Mutating a nanobody against a DUF982 domain protein from Devosia

The target is a DUF982 domain-containing protein from Devosia, and the sequence used may be just one domain of it.

Target sequence: MGLRNFASPVTLKSNVKSTRTFRVNNAADALDYLERFWRGARTREYRRAYAVCQSAVENLASAEAARGYLVAAAEGAGLLYRRSGHSQHAQ

The binder is a nanobody (VHH) of 117 residues.

Starting sequence: QVQLQESGGGLVQPGGSLRLSCAASGSSFSDVFVGWYRQAPGKQREPVAISFDDLPKFYAEPVKGRFTISRDNAQNKVYLQMNSLKPEDTAVYYCWLNDVDWFHTSWGQGTQVTVSS

Here is the predicted structure of the unmutated complex.
Amino acid sequence: MGLRNFASPVTLKSNVKSTRTFRVNNAADALDYLERFWRGARTREYRRAYAVCQSAVENLASAEAARGYLVAAAEGAGLLYRRSGHSQHAQ
Amino acid sequence: QVQLQESGGGLVQPGGSLRLSCAASGSSFSDVFVGWYRQAPGKQREPVAISFDDLPKFYAEPVKGRFTISRDNAQNKVYLQMNSLKPEDTAVYYCWLNDVDWFHTSWGQGTQVTVSS
């Protein structure tokens, strides 16, 4: 028990040109994505994201720490999905 | 294939110290996720300490400030320094390793730690 969802999900791609996206709601989803759907290089950032996500599944790191490392790895690899649109409700 | 062997367990009085060692053979520790778990009688196995790369070490709340995980890459060893031991630390302690590149988890056979007056 104790697996917390992220405060907001992360939407990711498998490679830079993919139109298919993956919605990641928690650290367990993040591990599944990193293991099965990540098609980028397994950089130092990837390995750190994996470690923090694993630690979050074990309740040793926070869900938000895991999310932060996942986003950093995905952003560095060009796999972070960003809606293009001007509905800037996050403003 | 990584083989893990724990050592350093034993019987110790409350307030005492022990240093657990975990020796790995078959692979180096570079870029591996290593840790210690423990299991007390009648309880589920629980994480104690986890280390990866230059990230801050992750410790379970009951052991923070008392236990320290460290590693010696030249000797392919991971250590758990346990200070200020309490009876509730009594458990079998397991070394654990996850190789991120292969998504493979290896467990040691465990070493008994008993804290009793």
């Amino acid at each position: 028990m104790g697996l917390r969802n992220f405060a907001s999900p992360v939407t990711l791609k498998s490679n830079v040109k993919s139109t298919r996206t993956f919605r990641v709601n928690n650290a367990a989803d993040a591990l599944d994505y990193l293991e099965r759907f990540w098609r980028g290089a397994r950089t130092r950032e990837y390995r750190r994201a994996y470690a923090v996500c694993q630690s979050a599944v074990e309740n040793l790191a926070s869900a938000e720490a895991a999310r932060g490392y996942l986003v950093a790895a995905a952003e560095g690899a060009g796999l972070l999905y960003r809606r293009s649109g001007h509905s800037q409700h996050a403003q | 294939q990584v083989q893990l062997q724990e050592s350093g367990g034993g019987l110790v009085q409350p307030g005492g110290s022990l240093r657990l060692s975990c020796a790995a053979s078959g692979s180096s520790f570079s870029d591996v996720f290593v840790g210690w778990y423990r299991q007390a009688p009648g309880k589920q196995r629980e994480p104690v300490a986890i280390s990866f790369d230059d990230l801050p070490k992750f410790y379970a709340e009951p052991v923070k400030g008392r236990f320290t995980i460290s590693r010696d890459n030249a000797q392919n060893k991971v250590y758990l320094q346990m200070n200020s031991l309490k009876p509730e630390d009594t458990a079998v302690y397991y070394c654990w390793l996850n190789d991120v590149d292969w998504f493979h988890t290896s467990w040691g056979q465990g070493t008994q730690v008993t804290v009793s007056s």

The site is mostly helical. It includes a basic patch (target Arg42, Arg44, Arg47 and Arg48), the acidic Glu35 and Glu58, the polar Gln54 and Ser55, and side chains that offer packing surface, among them Tyr50, Ala51, Leu60 and Tyr69. Residues are numbered sequentially along each chain, not by an antibody scheme.

Every structure and outcome here is computed, and none is measured in a laboratory. Each trial makes one mutation in the parent, meaning the best design so far, and is compared with that parent.

Trial 1. What does F58Y, in the binder's CDR2, do to the interface? Prediction: the modelled interaction gets weaker. The parent's Phe58 packs against target Ser55, Leu60 and Ala61, whereas the tyrosine variant cannot be placed on the target with confidence. Tyrosine adds only a hydroxyl, which may be hard to accommodate against this largely nonpolar patch.

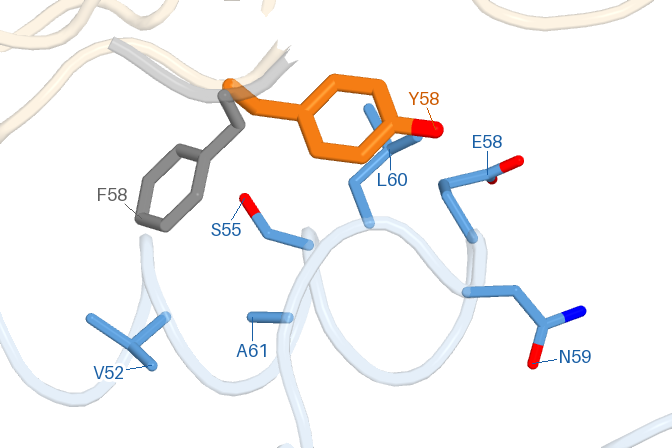
F58Y overlaid on the parent's pose near target Ser55, Leu60 and Ala61, with the old side chain gray, the new one orange and target residues blue. Dashes in these pictures mark polar contacts in a single prediction; a bond that most other predictions lack is treated as absent in the text.

Trial 2. How does F103Y, in CDR3, compare with the parent? Prediction: it is inferior by the score. Binder Phe103 lies against target Glu35, Arg42 and Tyr50. Those neighbors could in principle hydrogen-bond to a hydroxyl, but the variant has no reliable pose. Polar residues nearby evidently do not guarantee a place for a new polar group.

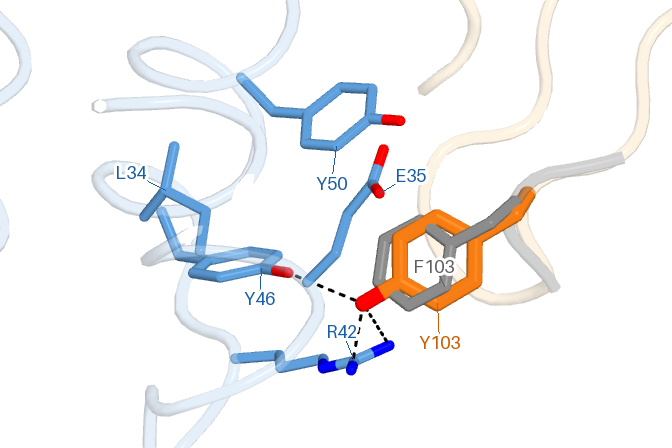
F103Y with target Glu35, Arg42 and Tyr50.

Trial 3. What follows from L55H in CDR2? Prediction: the mutation is computed to be strongly unfavorable. Binder Leu55 rests on target Arg48 and Tyr69, and with histidine the binding arrangement becomes uncertain. Leucine can pack along the hydrocarbon part of an arginine and against an aromatic ring, a job that a flat, polar imidazole probably does less well.

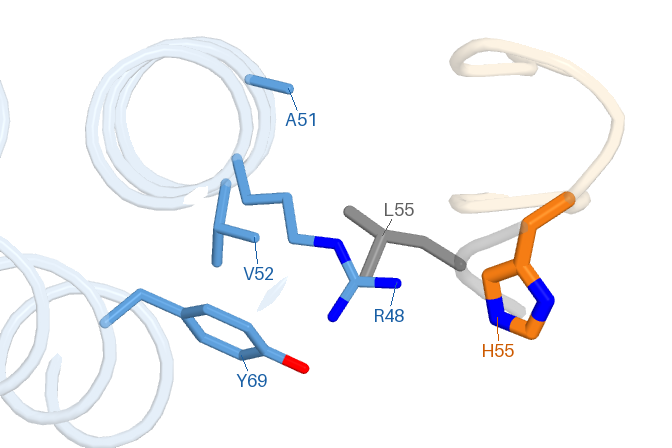
L55H superimposed on the parent's pose, beside target Arg48 and Tyr69.

Trial 4. Does W96S, at the base of CDR3, change anything? Prediction: the modelled interaction gets stronger. Neither the binder's tryptophan nor the serine replacing it makes a steady contact with the target, so the contacts do not explain the gain. Removing a bulky ring might let the loop settle differently, but that is conjecture. W96S is carried forward.

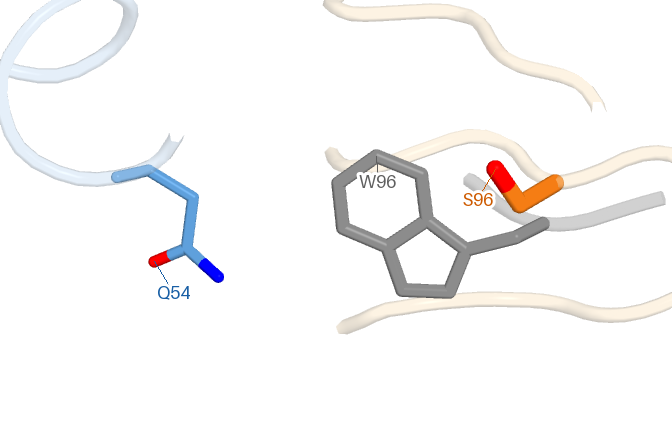
W96S with target Gln54.

Trial 5. What happens with F58V in CDR2? Prediction: the variant is inferior to the parent by the score. Binder Val58 still touches target Leu60 but gives up the contacts that phenylalanine makes with Ser55 and Ala61. Valine is nonpolar, yet it appears too short to cover the whole patch.

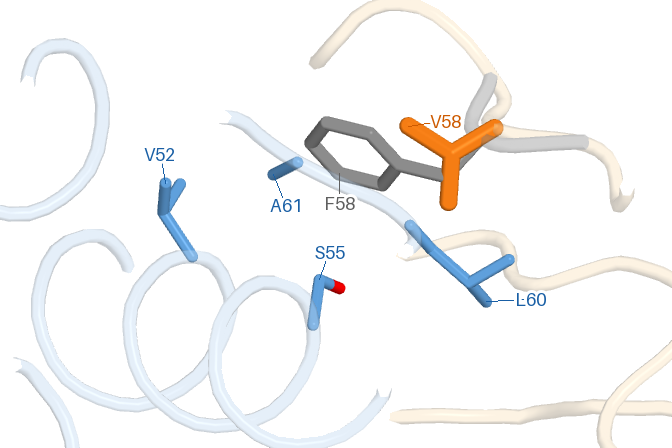
F58V with target Ser55, Leu60 and Ala61.

Trial 6. How does F52N, in CDR2, fare? Prediction: the modelled interaction gets much weaker. Binder Phe52 packs on target Arg47, Arg48 and Ala51, and the asparagine variant has no dependable pose. An aromatic ring can lie against arginine side chains and cover an alanine methyl. A small amide probably supplies too little of that surface.

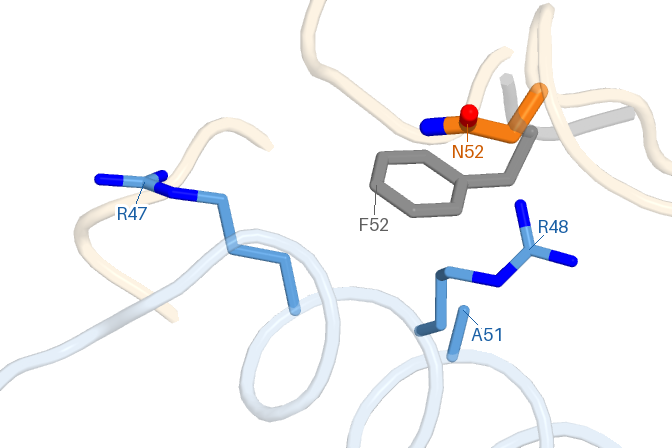
F52N laid onto the parent's pose, with target Arg47, Arg48 and Ala51.

Trial 7. What is the effect of Y59I in CDR2? Prediction: the change is computed to be highly unfavorable. Binder Tyr59 only grazes target Leu60, yet with isoleucine the complex is no longer modelled confidently. So slight a contact does not account for the loss. The tyrosine may instead support the nanobody's own structure next to Phe58.

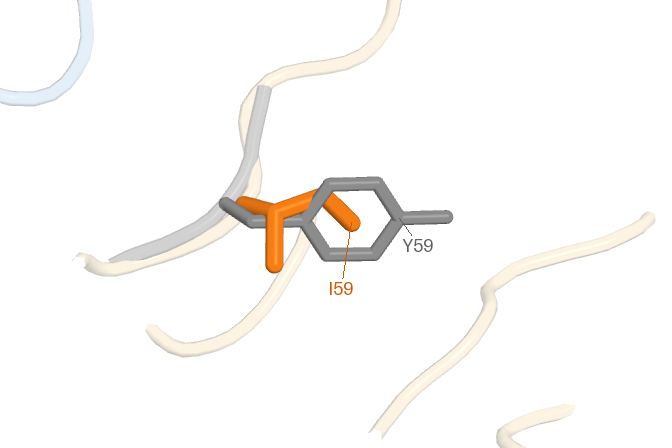
Y59I overlaid on the parent's pose, with no target residue close enough to be drawn.

Trial 8. Where does F58H, in CDR2, stand against the parent? Prediction: the modelled interaction weakens. The packing of binder Phe58 on target Ser55, Leu60 and Ala61 gives way to an uncertain pose. Histidine keeps a ring but is smaller and more polar. Taken with tyrosine and valine, it suggests that this patch prefers a side chain that is both broad and nonpolar.

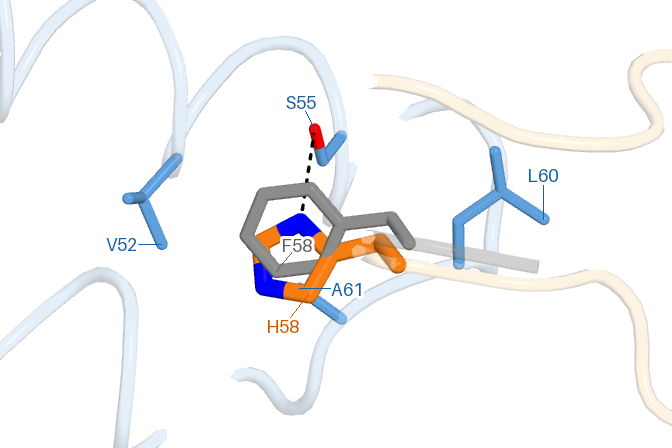
F58H with target Ser55, Leu60 and Ala61.

Trial 9. What does F52W do in CDR2? Prediction: the variant is far inferior by the score. Tryptophan is aromatic, like the binder phenylalanine that sits on target Arg47, Arg48 and Ala51, but it yields no trustworthy pose. Since asparagine also loses heavily, the position seems to need a particular size and shape, and the larger indole may not fit.

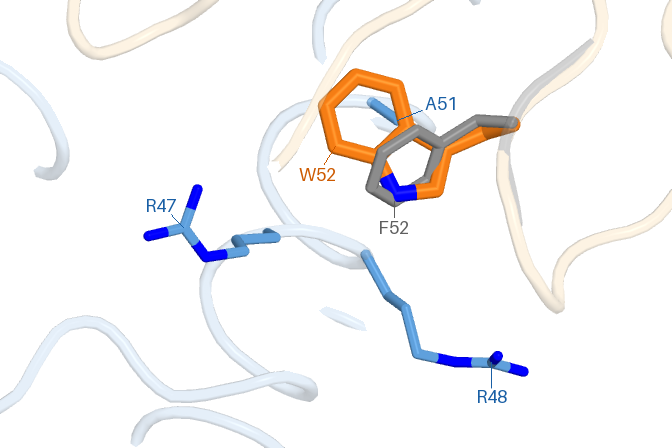
F52W superimposed on the parent's pose, beside target Arg47, Arg48 and Ala51.

Trial 10. How does the interface respond to F103K in CDR3? Prediction: the mutation is computed to be unfavorable. Lysine could in principle pair with target Glu35, but it would also bring a positive charge near Arg42 and remove the ring that packs on both and on Tyr50. No confident placement emerges to show which matters more.

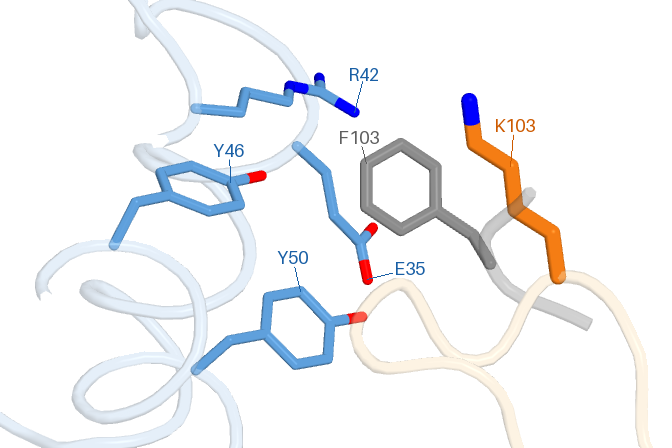
F103K with target Glu35, Arg42 and Tyr50.

Trial 11. What comes of F52S in CDR2? Prediction: a much weaker modelled interaction. Serine has little side chain with which to replace the binder ring on target Arg47, Arg48 and Ala51, and the pose is again unresolved. With two smaller polar residues and a larger aromatic one all losing heavily, phenylalanine looks closely matched to this spot.

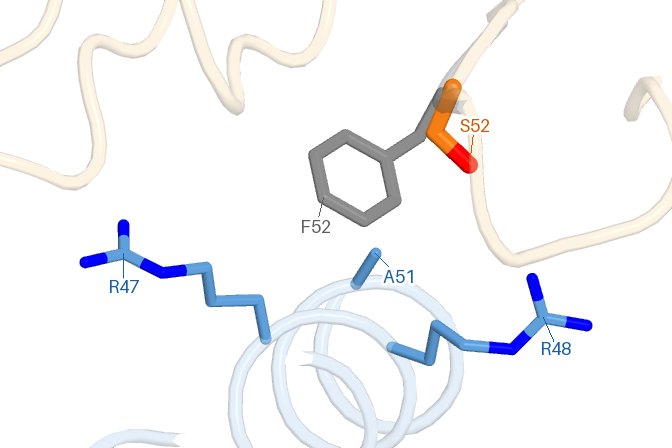
F52S laid onto the parent's pose, with target Arg47, Arg48 and Ala51.

Trial 12. How does V100I, in CDR3, compare with the parent? Prediction: it is superior by the score. In this parent, binder Val100 packs on target Tyr46 and Tyr50, while Ile100 packs on Arg47 and Tyr50. Isoleucine keeps the branched, nonpolar character and adds one carbon, which may fill the space better. Valine also reaches Arg47 in the starting design, so the change of partner is unlikely to be the whole reason. V100I joins W96S in the parent.

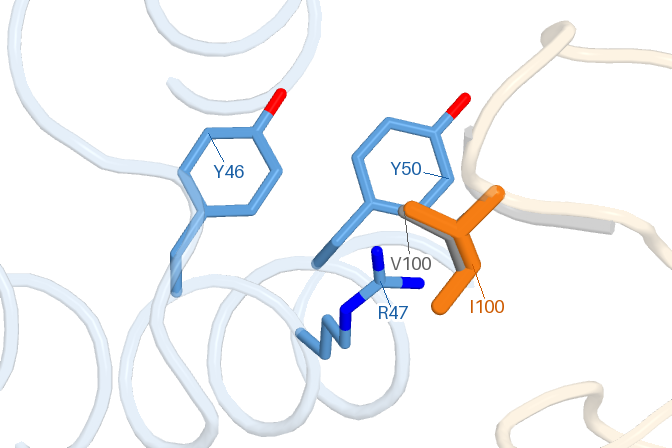
V100I with target Tyr46, Arg47 and Tyr50.

Trial 13. What is the effect of L55V in CDR2? Prediction: the modelled interaction becomes much weaker. Binder Val55 still packs on target Arg48 and Tyr69, as leucine does, but the neighboring binder Asp54 loses its salt bridge to target Arg44. The shorter side chain, branched closer to the backbone, may shift the loop. Together with L55H, this suggests that leucine's shape matters as well as its hydrophobicity.

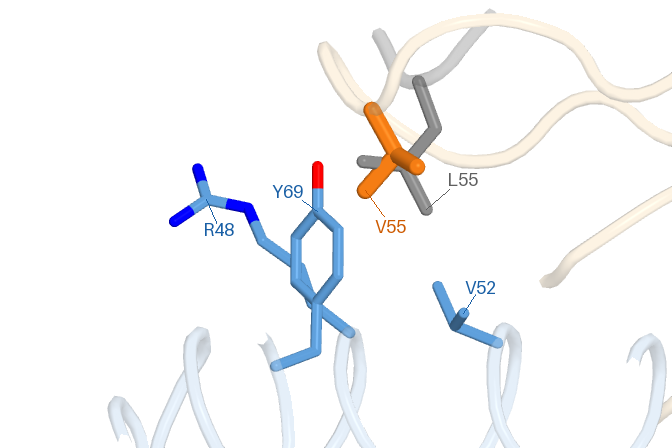
L55V with target Arg48, Val52 and Tyr69.

Trial 14. What happens with D54G in CDR2? Prediction: it is computed to be strongly unfavorable. Binder Asp54 forms salt bridges with target Arg44 and Arg48, and the glycine variant has no well-defined pose. Glycine removes the negative charge and makes the backbone more flexible, and either could contribute. The adjacent binder Asp53, which pairs with the same arginines in the starting design, does not appear to compensate.

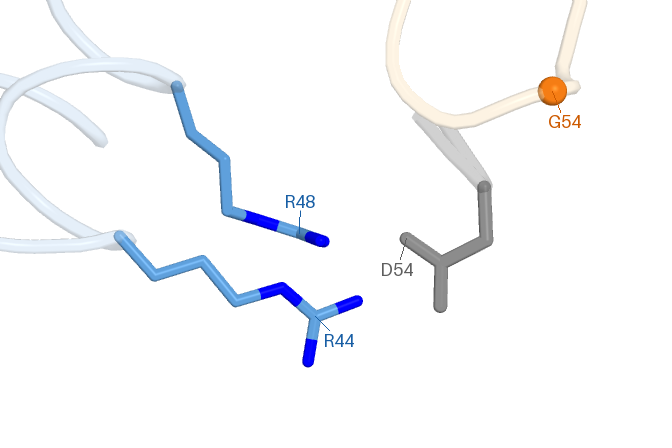
D54G overlaid on the parent's pose, with target Arg44 and Arg48.

Trial 15. How does F103R, in CDR3, fare? Prediction: the variant is inferior by the score. Binder Arg103 packs on target Glu35, with no salt bridge seen, and loses phenylalanine's contacts with Arg42 and Tyr50. As with tyrosine and lysine, a more polar side chain seems a poor substitute for the plain ring.

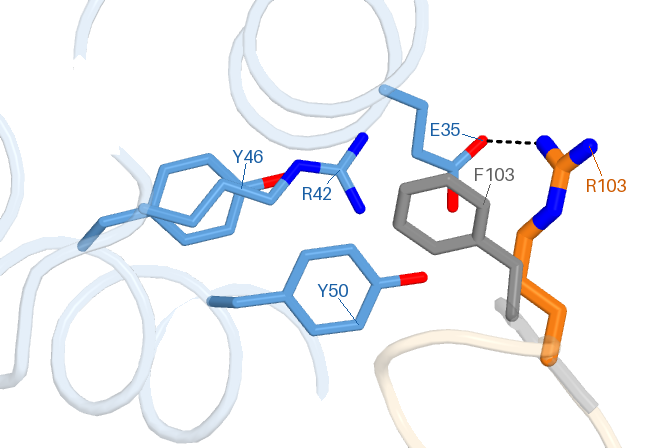
F103R with target Glu35, Arg42 and Tyr50.

Trial 16. What does F103K do in a parent that now includes V100I? Prediction: the modelled interaction gets much weaker. Binder Phe103 still packs on target Glu35, Arg42 and Tyr50, and the lysine variant again cannot be positioned reliably. The drop is larger than in trial 10, though measured against a different parent, and the contacts do not say why.

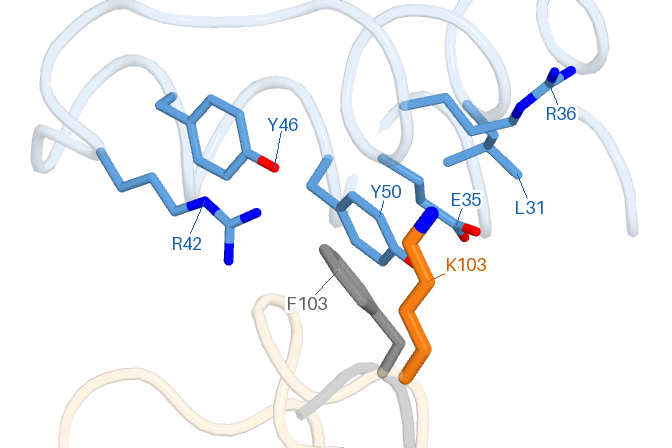
F103K with target Leu31, Glu35, Arg42 and Tyr50.

Trial 17. What follows from F33L in CDR1? Prediction: the mutation is computed to be favorable. Binder Phe33 packs on target Tyr50, Ala51 and Gln54, whereas Leu33 keeps just Ala51 and Gln54. Losing a contact does not itself explain a gain, but the smaller, more flexible side chain may sit more comfortably against the helix. F33L is carried forward.

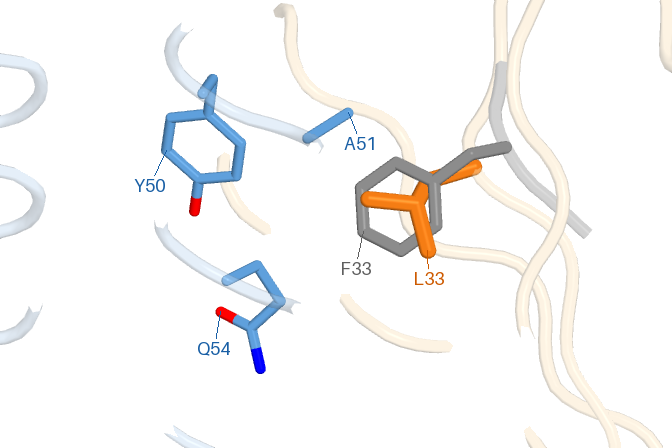
F33L with target Tyr50, Ala51 and Gln54.

Trial 18. What does N98K, in CDR3, do to the interface? Prediction: the modelled interaction gets stronger. Binder Asn98 makes only marginal contact with target Tyr50 and Gln54. Lys98 hydrogen-bonds to both and also packs on Tyr50. Length is the likely advantage, since lysine can lay its hydrocarbon chain on the ring and deliver an amino group to partners that asparagine hardly reaches. N98K is kept.

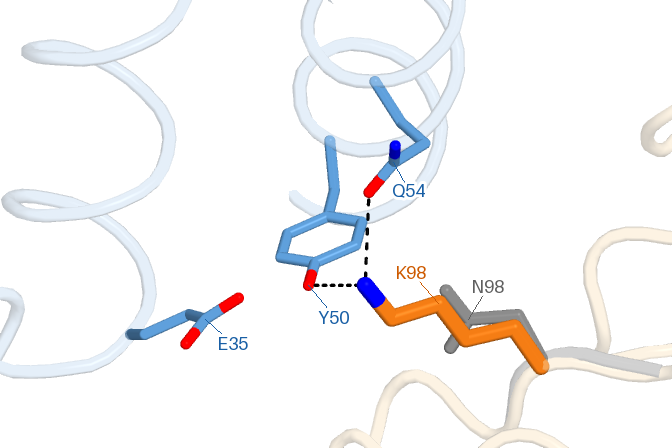
N98K with target Glu35, Tyr50 and Gln54.

The best design overall combines F33L, W96S, N98K and V100I. It is far superior to the starting design by the computed score, and its interface is predicted with confidence.

Final sequence: QVQLQESGGGLVQPGGSLRLSCAASGSSFSDVLVGWYRQAPGKQREPVAISFDDLPKFYAEPVKGRFTISRDNAQNKVYLQMNSLKPEDTAVYYCSLKDIDWFHTSWGQGTQVTVSS

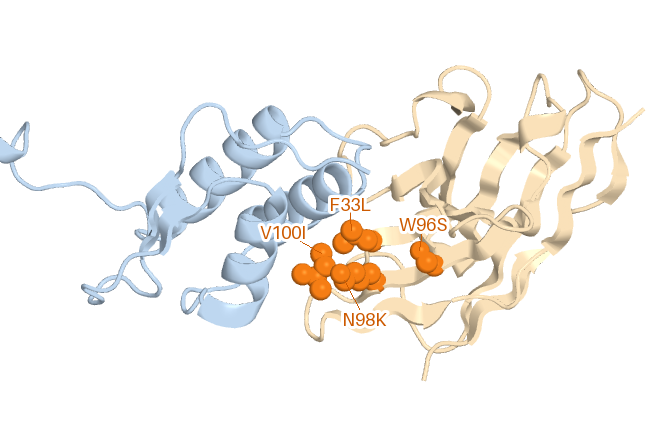
The final complex, with the target pale blue, the binder pale orange and the side chains that differ from the start as orange spheres.

The predictions favor a binder that meets the target's arginines with both charge and packing. Binder Asp53 and Asp54 pair with target Arg44 and Arg48, while binder Asp101 pairs with Arg47 and makes a backbone hydrogen bond with Arg42. Of these aspartates, only Asp54 is tested. Beside them, the preferred binder residues are phenylalanine at 52, on target Arg47, Arg48 and Ala51, and leucine at 55, on target Arg48 and Tyr69.

Binder positions 58 and 103 also do best with phenylalanine, the first covering target Ser55, Leu60 and Ala61 and the second Glu35, Arg42 and Tyr50. Binder Tyr37, Pro47 and Ile50, all untested, complete the interface around target Glu58 and Leu60. Along the helix bearing target Tyr50 and Gln54, the predictions favor aliphatic packing from binder Leu33 and Ile100, and a long hydrogen-bond donor, lysine, at 98.

The changes they disfavor in the binder are polar or charged replacements for Phe52, Leu55, Phe58 and Phe103, changes of size such as F52W, L55V and F58V, and loss of the Asp54 side chain. Positions with little or no target contact also deserve care, since the predictions prefer serine to tryptophan at 96 and strongly prefer tyrosine to isoleucine at 59.